# A minibinder against ribosomal protein eL18, mutation by mutation

The starting design is a 90-residue minibinder that lays a strand and a helix against the large ribosomal subunit protein eL18 of Picrophilus torridus.

Target sequence: MSVKVEKKTDSYLKDTIQKLLERSRESGSVFWRDIAIRLSSSRKNYATVNLGKLQRIASDDDIIVIPGYLLSSGVFNKKIKVSAFKISEKALKKLNDAGSEFVNLVDLASENPKGTNIKIIR

Starting design: EVTVDIEQISDKIGIVTVYDENGNVLATAEVELQDNGLFKLTITVDGKTYTWDNLDADEARAFIWVYTDVDIDVEEDDNGKLVLRLELDQ

Predicted structure:
Amino acid sequence: MSVKVEKKTDSYLKDTIQKLLERSRESGSVFWRDIAIRLSSSRKNYATVNLGKLQRIASDDDIIVIPGYLLSSGVFNKKIKVSAFKISEKALKKLNDAGSEFVNLVDLASENPKGTNIKIIR
Amino acid sequence: EVTVDIEQISDKIGIVTVYDENGNVLATAEVELQDNGLFKLTITVDGKTYTWDNLDADEARAFIWVYTDVDIDVEEDDNGKLVLRLELDQ
Repeated sequence: MSVKVEKKTDSYLKDTIQKLLERSRESGSVFWRDIAIRLSSSRKNYATVNLGKLQRIASDDDIIVIPGYLLSSGVFNKKIKVSAFKISEKALKKLNDAGSEFVNLVDLASENPKGTNIKIIR
Repeated sequence: EVTVDIEQISDKIGIVTVYDENGNVLATAEVELQDNGLFKLTITVDGKTYTWDNLDADEARAFIWVYTDVDIDVEEDDNGKLVLRLELDQ
């Protein structure tokens, strides 16, 4: 059966999913597999999280993964490690000014292959 | 714009072929429903071949999308047959 299909390409998204899937199969990690599958689904399923939400629910020294977007709204002064699919420029600045660290998903998966002690925030 | 062809080789094996506007093959994905109910996937794209075994349906769908840009739902039907279905954008 042959059908014409419009090609949809987001190279950063595809690279992220590919690498998360590869790393999850190497480590046996259910955590990174679940993140990869979530990102491969419809974009309406992506989380959108403002720093104000992290201020309310995160504790200092938390390691946090957001399966989606990290945005800048709200007061933020926690000291955490956070990872997301994408982060706004403003959010990155606020995060760094607070003494926190942003790490992209693939790099965090390399550092923490099993996903140990990571909180998922939506 | 690409053309997607799905060919059922047997009850357990199907091949997805992706063509460009000129009819050149951009990628192929061979899917096999294994005896254990999981999937083996072999993708050829850009002159490179990738193979995975023991994938669940979600993993197979994700790998096909990542390497081919085409969304193919991968399932086993009630009769133990492989089903490949092109998913239109939802």

The binder's first strand pairs with the target's, as V2, V4 and I6 make backbone hydrogen bonds to target V5, V3 and M1. From the binder's helix, F63, W65 and V66 rest on target L13, K14, I17, Q18, L21 and R25, while nearby acidic side chains pair with target K14, R25 and R33.

All the structures and outcomes here are computed predictions, and real binding may differ. Each mutant is built on the best design so far, the baseline, and compared with it.

## E1H

The binder's first residue, E1, lies against target K4. Does E1H reduce its hold on the target?

No, the predicted hold is essentially unaffected, and E1 stays. Histidine leans on target E6 instead, suggesting that this chain end can trade one neighbour for another at little cost.

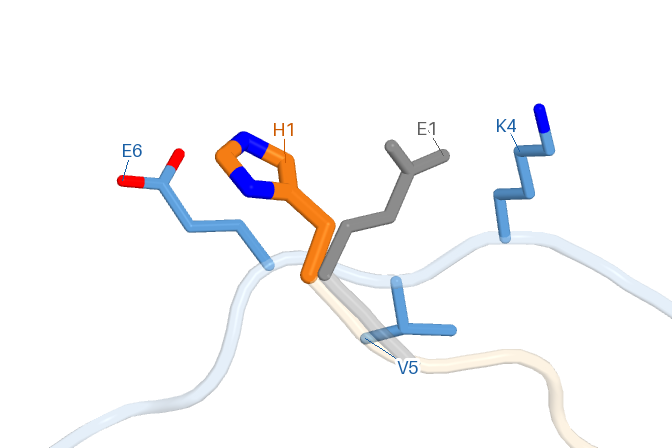
E1H beside target K4, V5 and E6, with the old side chain gray, the new one orange and target residues blue. These views use one predicted model apiece and draw its polar contacts as dashes; the text counts only contacts that most of the models share.

## Y50R, V70N and D71N

Binder Y50, in the fifth strand, and loop residues V70 and D71 have no lasting target contacts. Assume Y50R, V70N and D71N are introduced. Is binding predicted to drop?

No, it is predicted to rise, and this mutant becomes the baseline. Of the three, only N70 reaches the target, grazing its V5, so the contacts do not explain the gain.

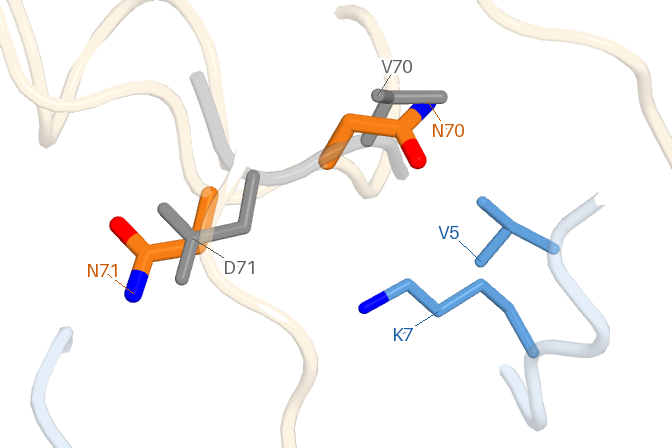
V70N and D71N with target V5 and K7.

## D53Q

Binder loop residue D53 hydrogen-bonds through its backbone to target R25. How does the D53Q mutant bind compared with the baseline?

It is predicted to bind much as the baseline does, and is set aside. Glutamine keeps the bond, probably because a backbone contact asks little of the side chain.

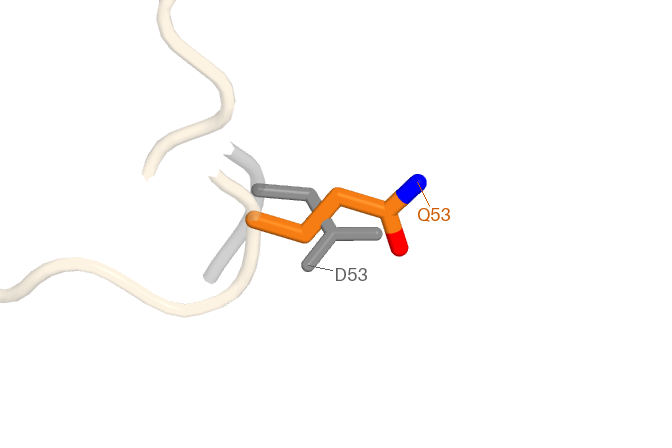
D53Q, with no target residue near enough to draw.

## E1R, D5L, W52P and D69T

Binder E1 touches target K4, while strand residues D5 and W52 skim target M1 and S2, and R25, respectively. Loop residue D69 bonds to target T9 and K14. True or false: E1R, D5L, W52P and D69T make a weaker binder?

False; computed binding barely shifts, and the baseline stands. R1 puts a like charge near target K4, and T69 trades the salt bridge to target K14 for a hydrogen bond. P52 loses contact, but L5 meets target S2 and D53 gains a salt bridge to target R25, so gains may offset losses.

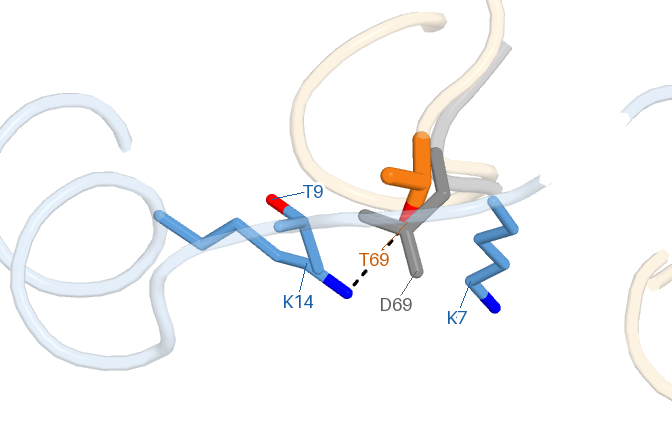
D69T with target K7, T9 and K14.

## R50T, N70V, N71D and D78E

Among binder strand residue R50 and loop residues N70, N71 and D78, only N70 brushes the target, at V5. Do R50T, N70V, N71D and D78E sacrifice binding strength?

Yes, predicted strength falls, and the mutant is dropped. None of the new side chains holds a target contact. The mutant largely undoes the earlier triple mutation, which fits the loss without revealing its cause.

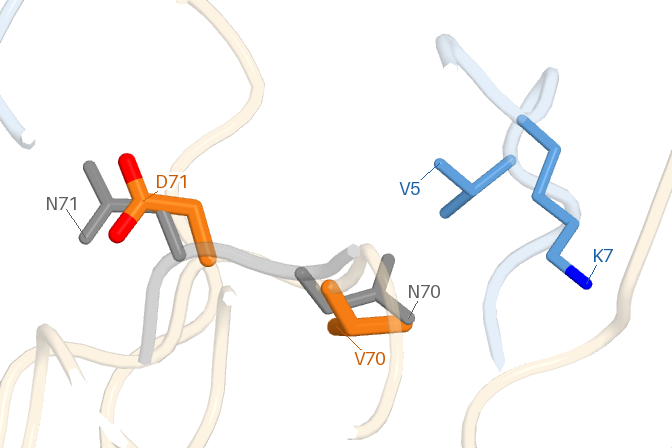
N70V and N71D with target V5 and K7.

## D56I

In the loop before the binder's helix, D56 forms a salt bridge with target R33. Could D56I give a tighter hold?

Yes, a far tighter predicted hold, making this the new baseline. Isoleucine settles against target R33 and I37, while binder E59 also loses its bridge to that arginine. Covering the arginine's hydrocarbon stem and the neighbouring isoleucine is probably worth more than charge pairs exposed to water.

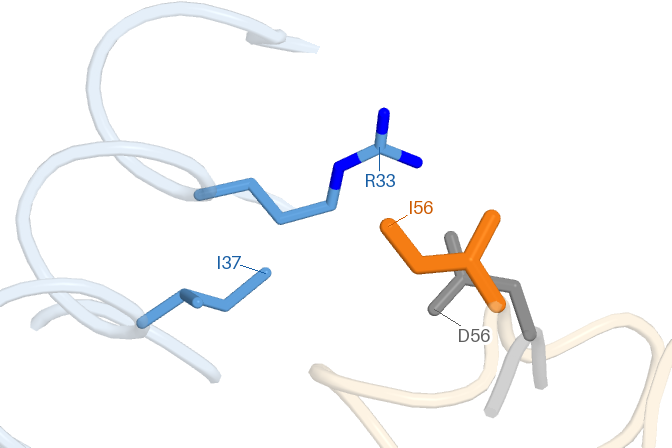
D56I with target R33 and I37.

## I56D, D58L, F63Y and N70L

Binder I56 covers target R33 and I37, and N70 now hydrogen-bonds to target K7. In the helix, D58 touches target I37, and F63 meets target L21 and R25. Do I56D, D58L, F63Y and N70L reduce the hold?

Yes, the predicted hold is greatly reduced, and the baseline stays. The mutant cannot be placed reliably, so its contacts are unknown. Losing I56 is a likely contributor, though the other mutations may share the blame.

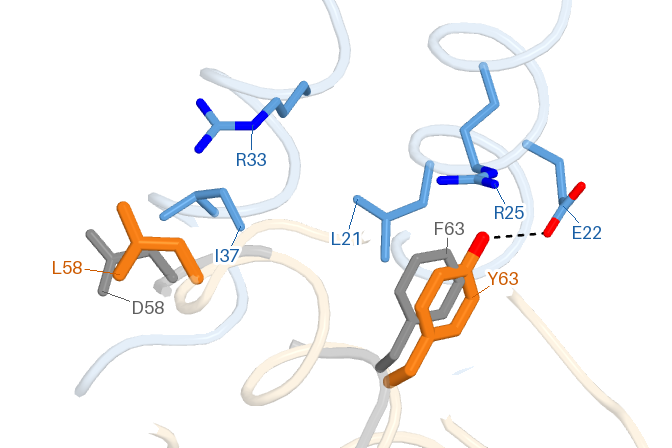
F63Y and D58L with target L21, E22, R25, R33 and I37.

## E1I, V2W and L55D

Binder E1 touches target K4, V2 pairs with target V5 and rests on K7, and loop residue L55 grazes target R25. Suppose E1I, V2W and L55D are introduced. Is binding predicted to drop?

Yes, sharply, and none is kept. No dependable binding arrangement emerges. A bulky tryptophan might disturb the strand pairing, but its effect cannot be separated from the others.

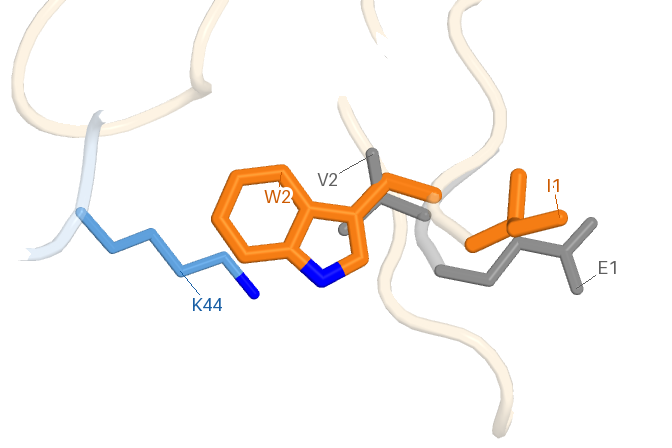
V2W and E1I with target K44, the old binder laid onto the new pose.

## E1H and D69G

Binder E1 still touches target K4, while D69 contacts target K7 and forms a salt bridge with target K14. How does a mutant with E1H and D69G compare?

It is predicted to bind more tightly and becomes the baseline. H1 lies against target K4 and E6, and G69 makes no lasting contact. E1H alone was neutral on an earlier baseline, hinting at a role for glycine, perhaps in relaxing the loop, but the contacts leave the gain unexplained.

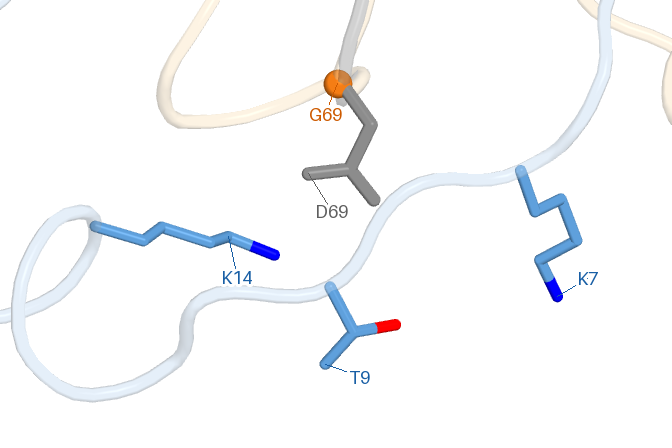
D69G with target K7, T9 and K14.

## F63W

F63, in the binder's helix, rests on target L21 and R25. True or false: F63W weakens the binder?

False; modelled binding hardly moves, and the baseline is unchanged. The larger ring spans target Q18, L21 and E22, while binder A62 loses touch with target L21. Packing seems to be redistributed with no net benefit.

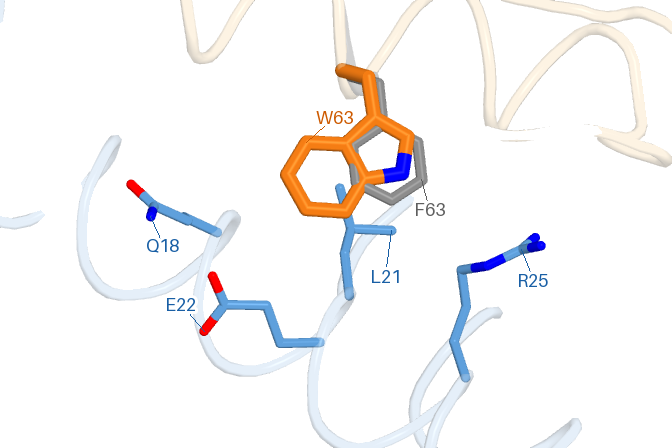
F63W with target Q18, L21, E22 and R25.

## F63W, G69D and E75S

Binder F63 sits on target L21 and R25, whereas G69 and E75, in the sixth strand, have no steady partners on the target. Do F63W, G69D and E75S sacrifice strength?

No, predicted strength is preserved, though the mutant is not adopted. W63 sits as in the previous mutant, and D69 forms salt bridges with target K7 and K14 and a hydrogen bond with target T9. These polar bonds may only repay the cost of shedding water.

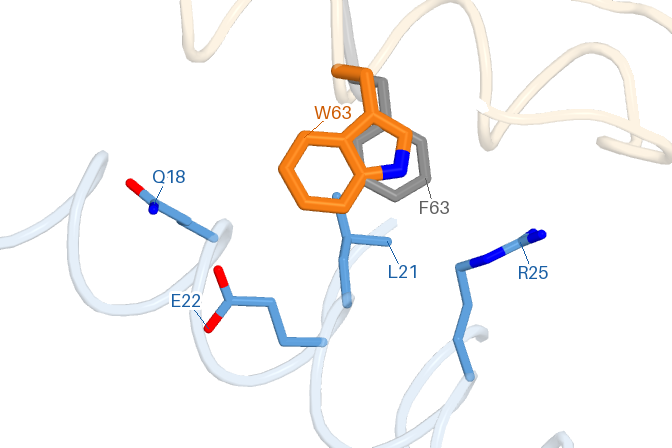
F63W with target Q18, L21, E22 and R25.

## V4M, W65I, Y67R and L86A

Binder strand residues V4 and L86 rest on target V5 and V3. In the helix, W65 covers target L13, K14 and I17, and Y67 meets target Q18. Could V4M, W65I, Y67R and L86A tighten the hold?

No, the predicted hold is far looser, and the mutant is discarded. It has no trustworthy placement on the target. Altering the strand and helix contacts together may leave neither able to anchor it.

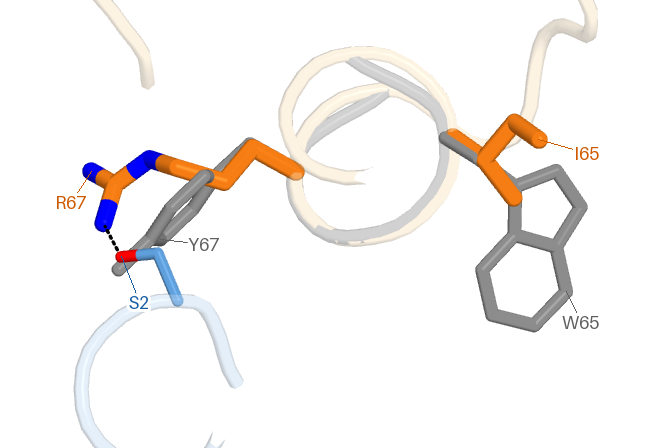
Y67R and W65I with target S2, the old binder laid onto the new pose.

## V66L

V66, in the binder's helix, nestles against target I17 and Q18. Does V66L reduce the hold?

Yes, the predicted hold falls greatly, so valine stays. Leucine touches target K14 and Q18 but leaves I17, and binder A62 and Y67 lose their packing on target L21 and Q18. The site probably fits valine so closely that a longer side chain pushes the helices out of alignment.

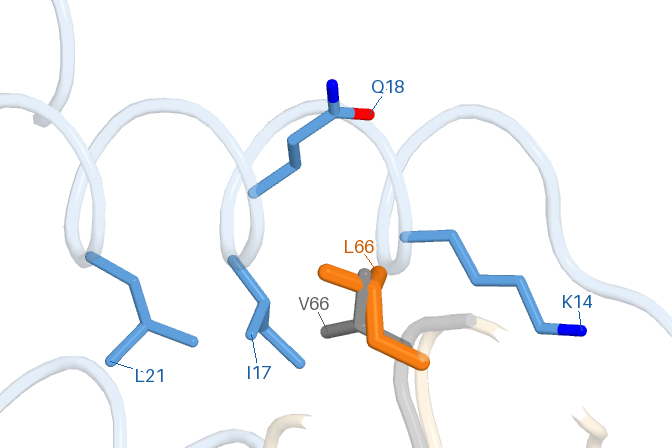
V66L with target K14, I17, Q18 and L21.

## F63W, W65Y, G69D and E75S

Binder F63 meets target L21 and R25, and W65 covers target L13, K14 and I17. G69 and E75 hold no target contact. Assume F63W, W65Y, G69D and E75S are introduced. Is binding predicted to drop?

No, it is predicted to rise, and all four enter the baseline. W63 rests on target Q18 and L21, and D69 bonds to target T9 and K14. The same set without W65Y was neutral, so tyrosine makes the difference in this setting. It keeps tryptophan's partners, and its smaller ring may simply fit them better.

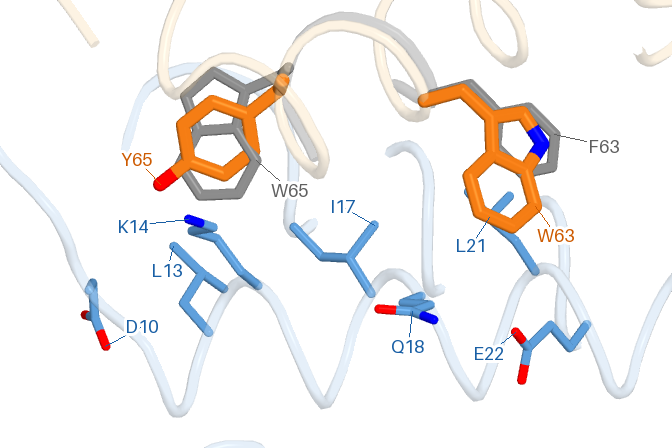
W65Y and F63W with target D10, L13, K14, I17, Q18, L21 and E22.

## N22D, N70V, E76V and V83A

Binder N70 brushes target V5, while loop residue N22 and strand residues E76 and V83 lack steady target contacts. How does a mutant with N22D, N70V, E76V and V83A compare?

It is predicted to bind more weakly and is not kept. None of the new residues engages the target, so the cause is unclear. Both mutants carrying N70V fare worse, which is suggestive, but neither isolates it.

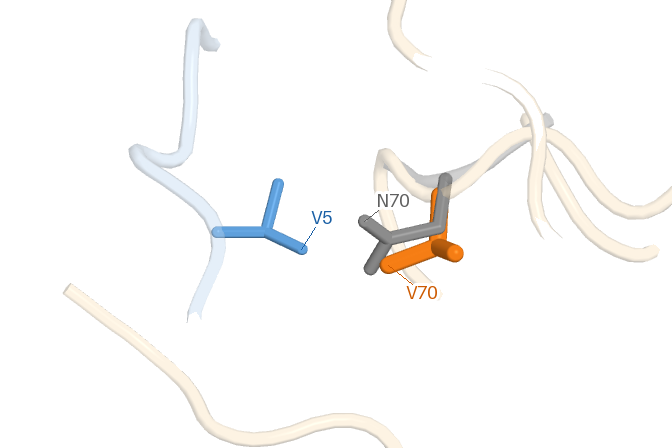
N70V with target V5.

## D58L, W63Y and Y65L

Along the binder's helix, D58 touches target I37, W63 meets target Q18 and L21, and Y65 covers target L13, K14 and I17. True or false: D58L, W63Y and Y65L weaken the binder?

False; expected binding is about level, and the baseline stands. L58 keeps target I37, Y63 keeps target L21, and L65 shifts to target S40. A nonpolar residue at 58 might compensate for the lost ring at 65, though the effects cannot be separated.

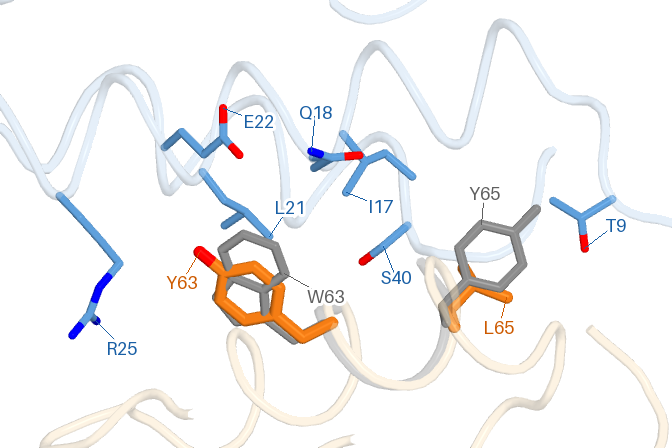
Y65L and W63Y with target T9, I17, Q18, L21, E22, R25 and S40.

## Q8I

Q8, in the binder's first strand, makes no lasting target contact. Does Q8I sacrifice strength?

No, computed strength is preserved, and Q8 stays. Isoleucine does not engage the target either, which probably explains why the swap matters so little.

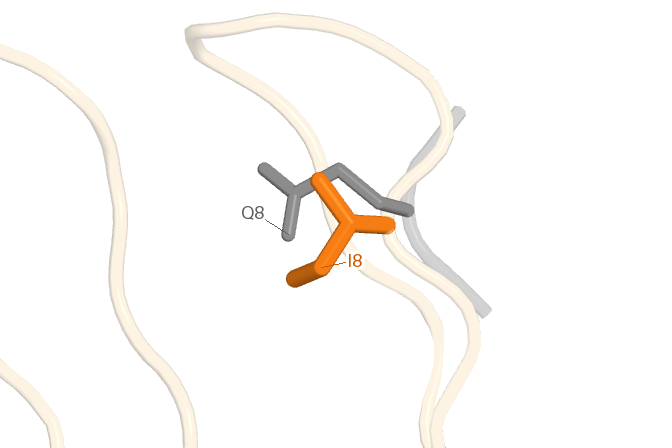
Q8I, with no target residue near enough to draw.

## What this target wants

The best design carries E1H, Y50R, D56I, F63W, W65Y, V70N, D71N and E75S. It is predicted to bind far better than the start, with a confidently modelled interface.

Final design: HVTVDIEQISDKIGIVTVYDENGNVLATAEVELQDNGLFKLTITVDGKTRTWDNLIADEARAWIYVYTDNNIDVSEDDNGKLVLRLELDQ

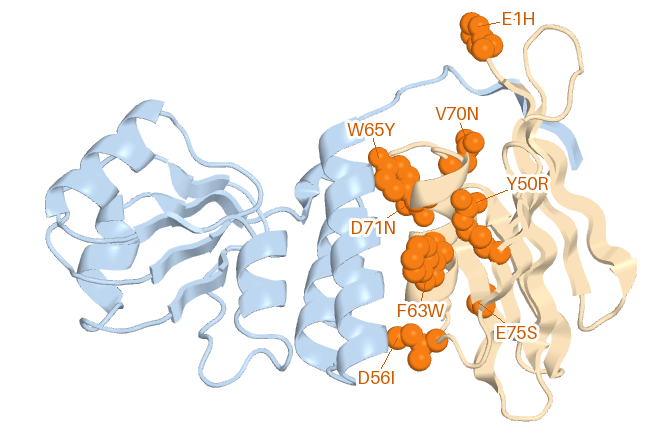
The final complex, with the target pale blue, the binder pale orange and side chains that differ from the start as orange spheres.

The predictions favor a binder strand that pairs with the target's first residues through positions 2, 4 and 6, alongside a closely fitted helix. The clearest preferences are nonpolar isoleucine at binder position 56, beside target R33 and I37, and compact valine at 66, against target I17 and Q18. Tyrosine is favored over tryptophan at 65, while 63 accepts several aromatic rings over target L21. Binder E59 supplies an acidic partner for target R25 and R33, but the salt bridge from position 69 appears dispensable.

The predictions argue against leucine at 66 and aspartate at 56. More tentatively, since these mutations come in groups, they discourage bulkier residues at binder positions 2 and 4 and nonpolar replacements for N70. On this surface, they reward snug packing more reliably than added salt bridges.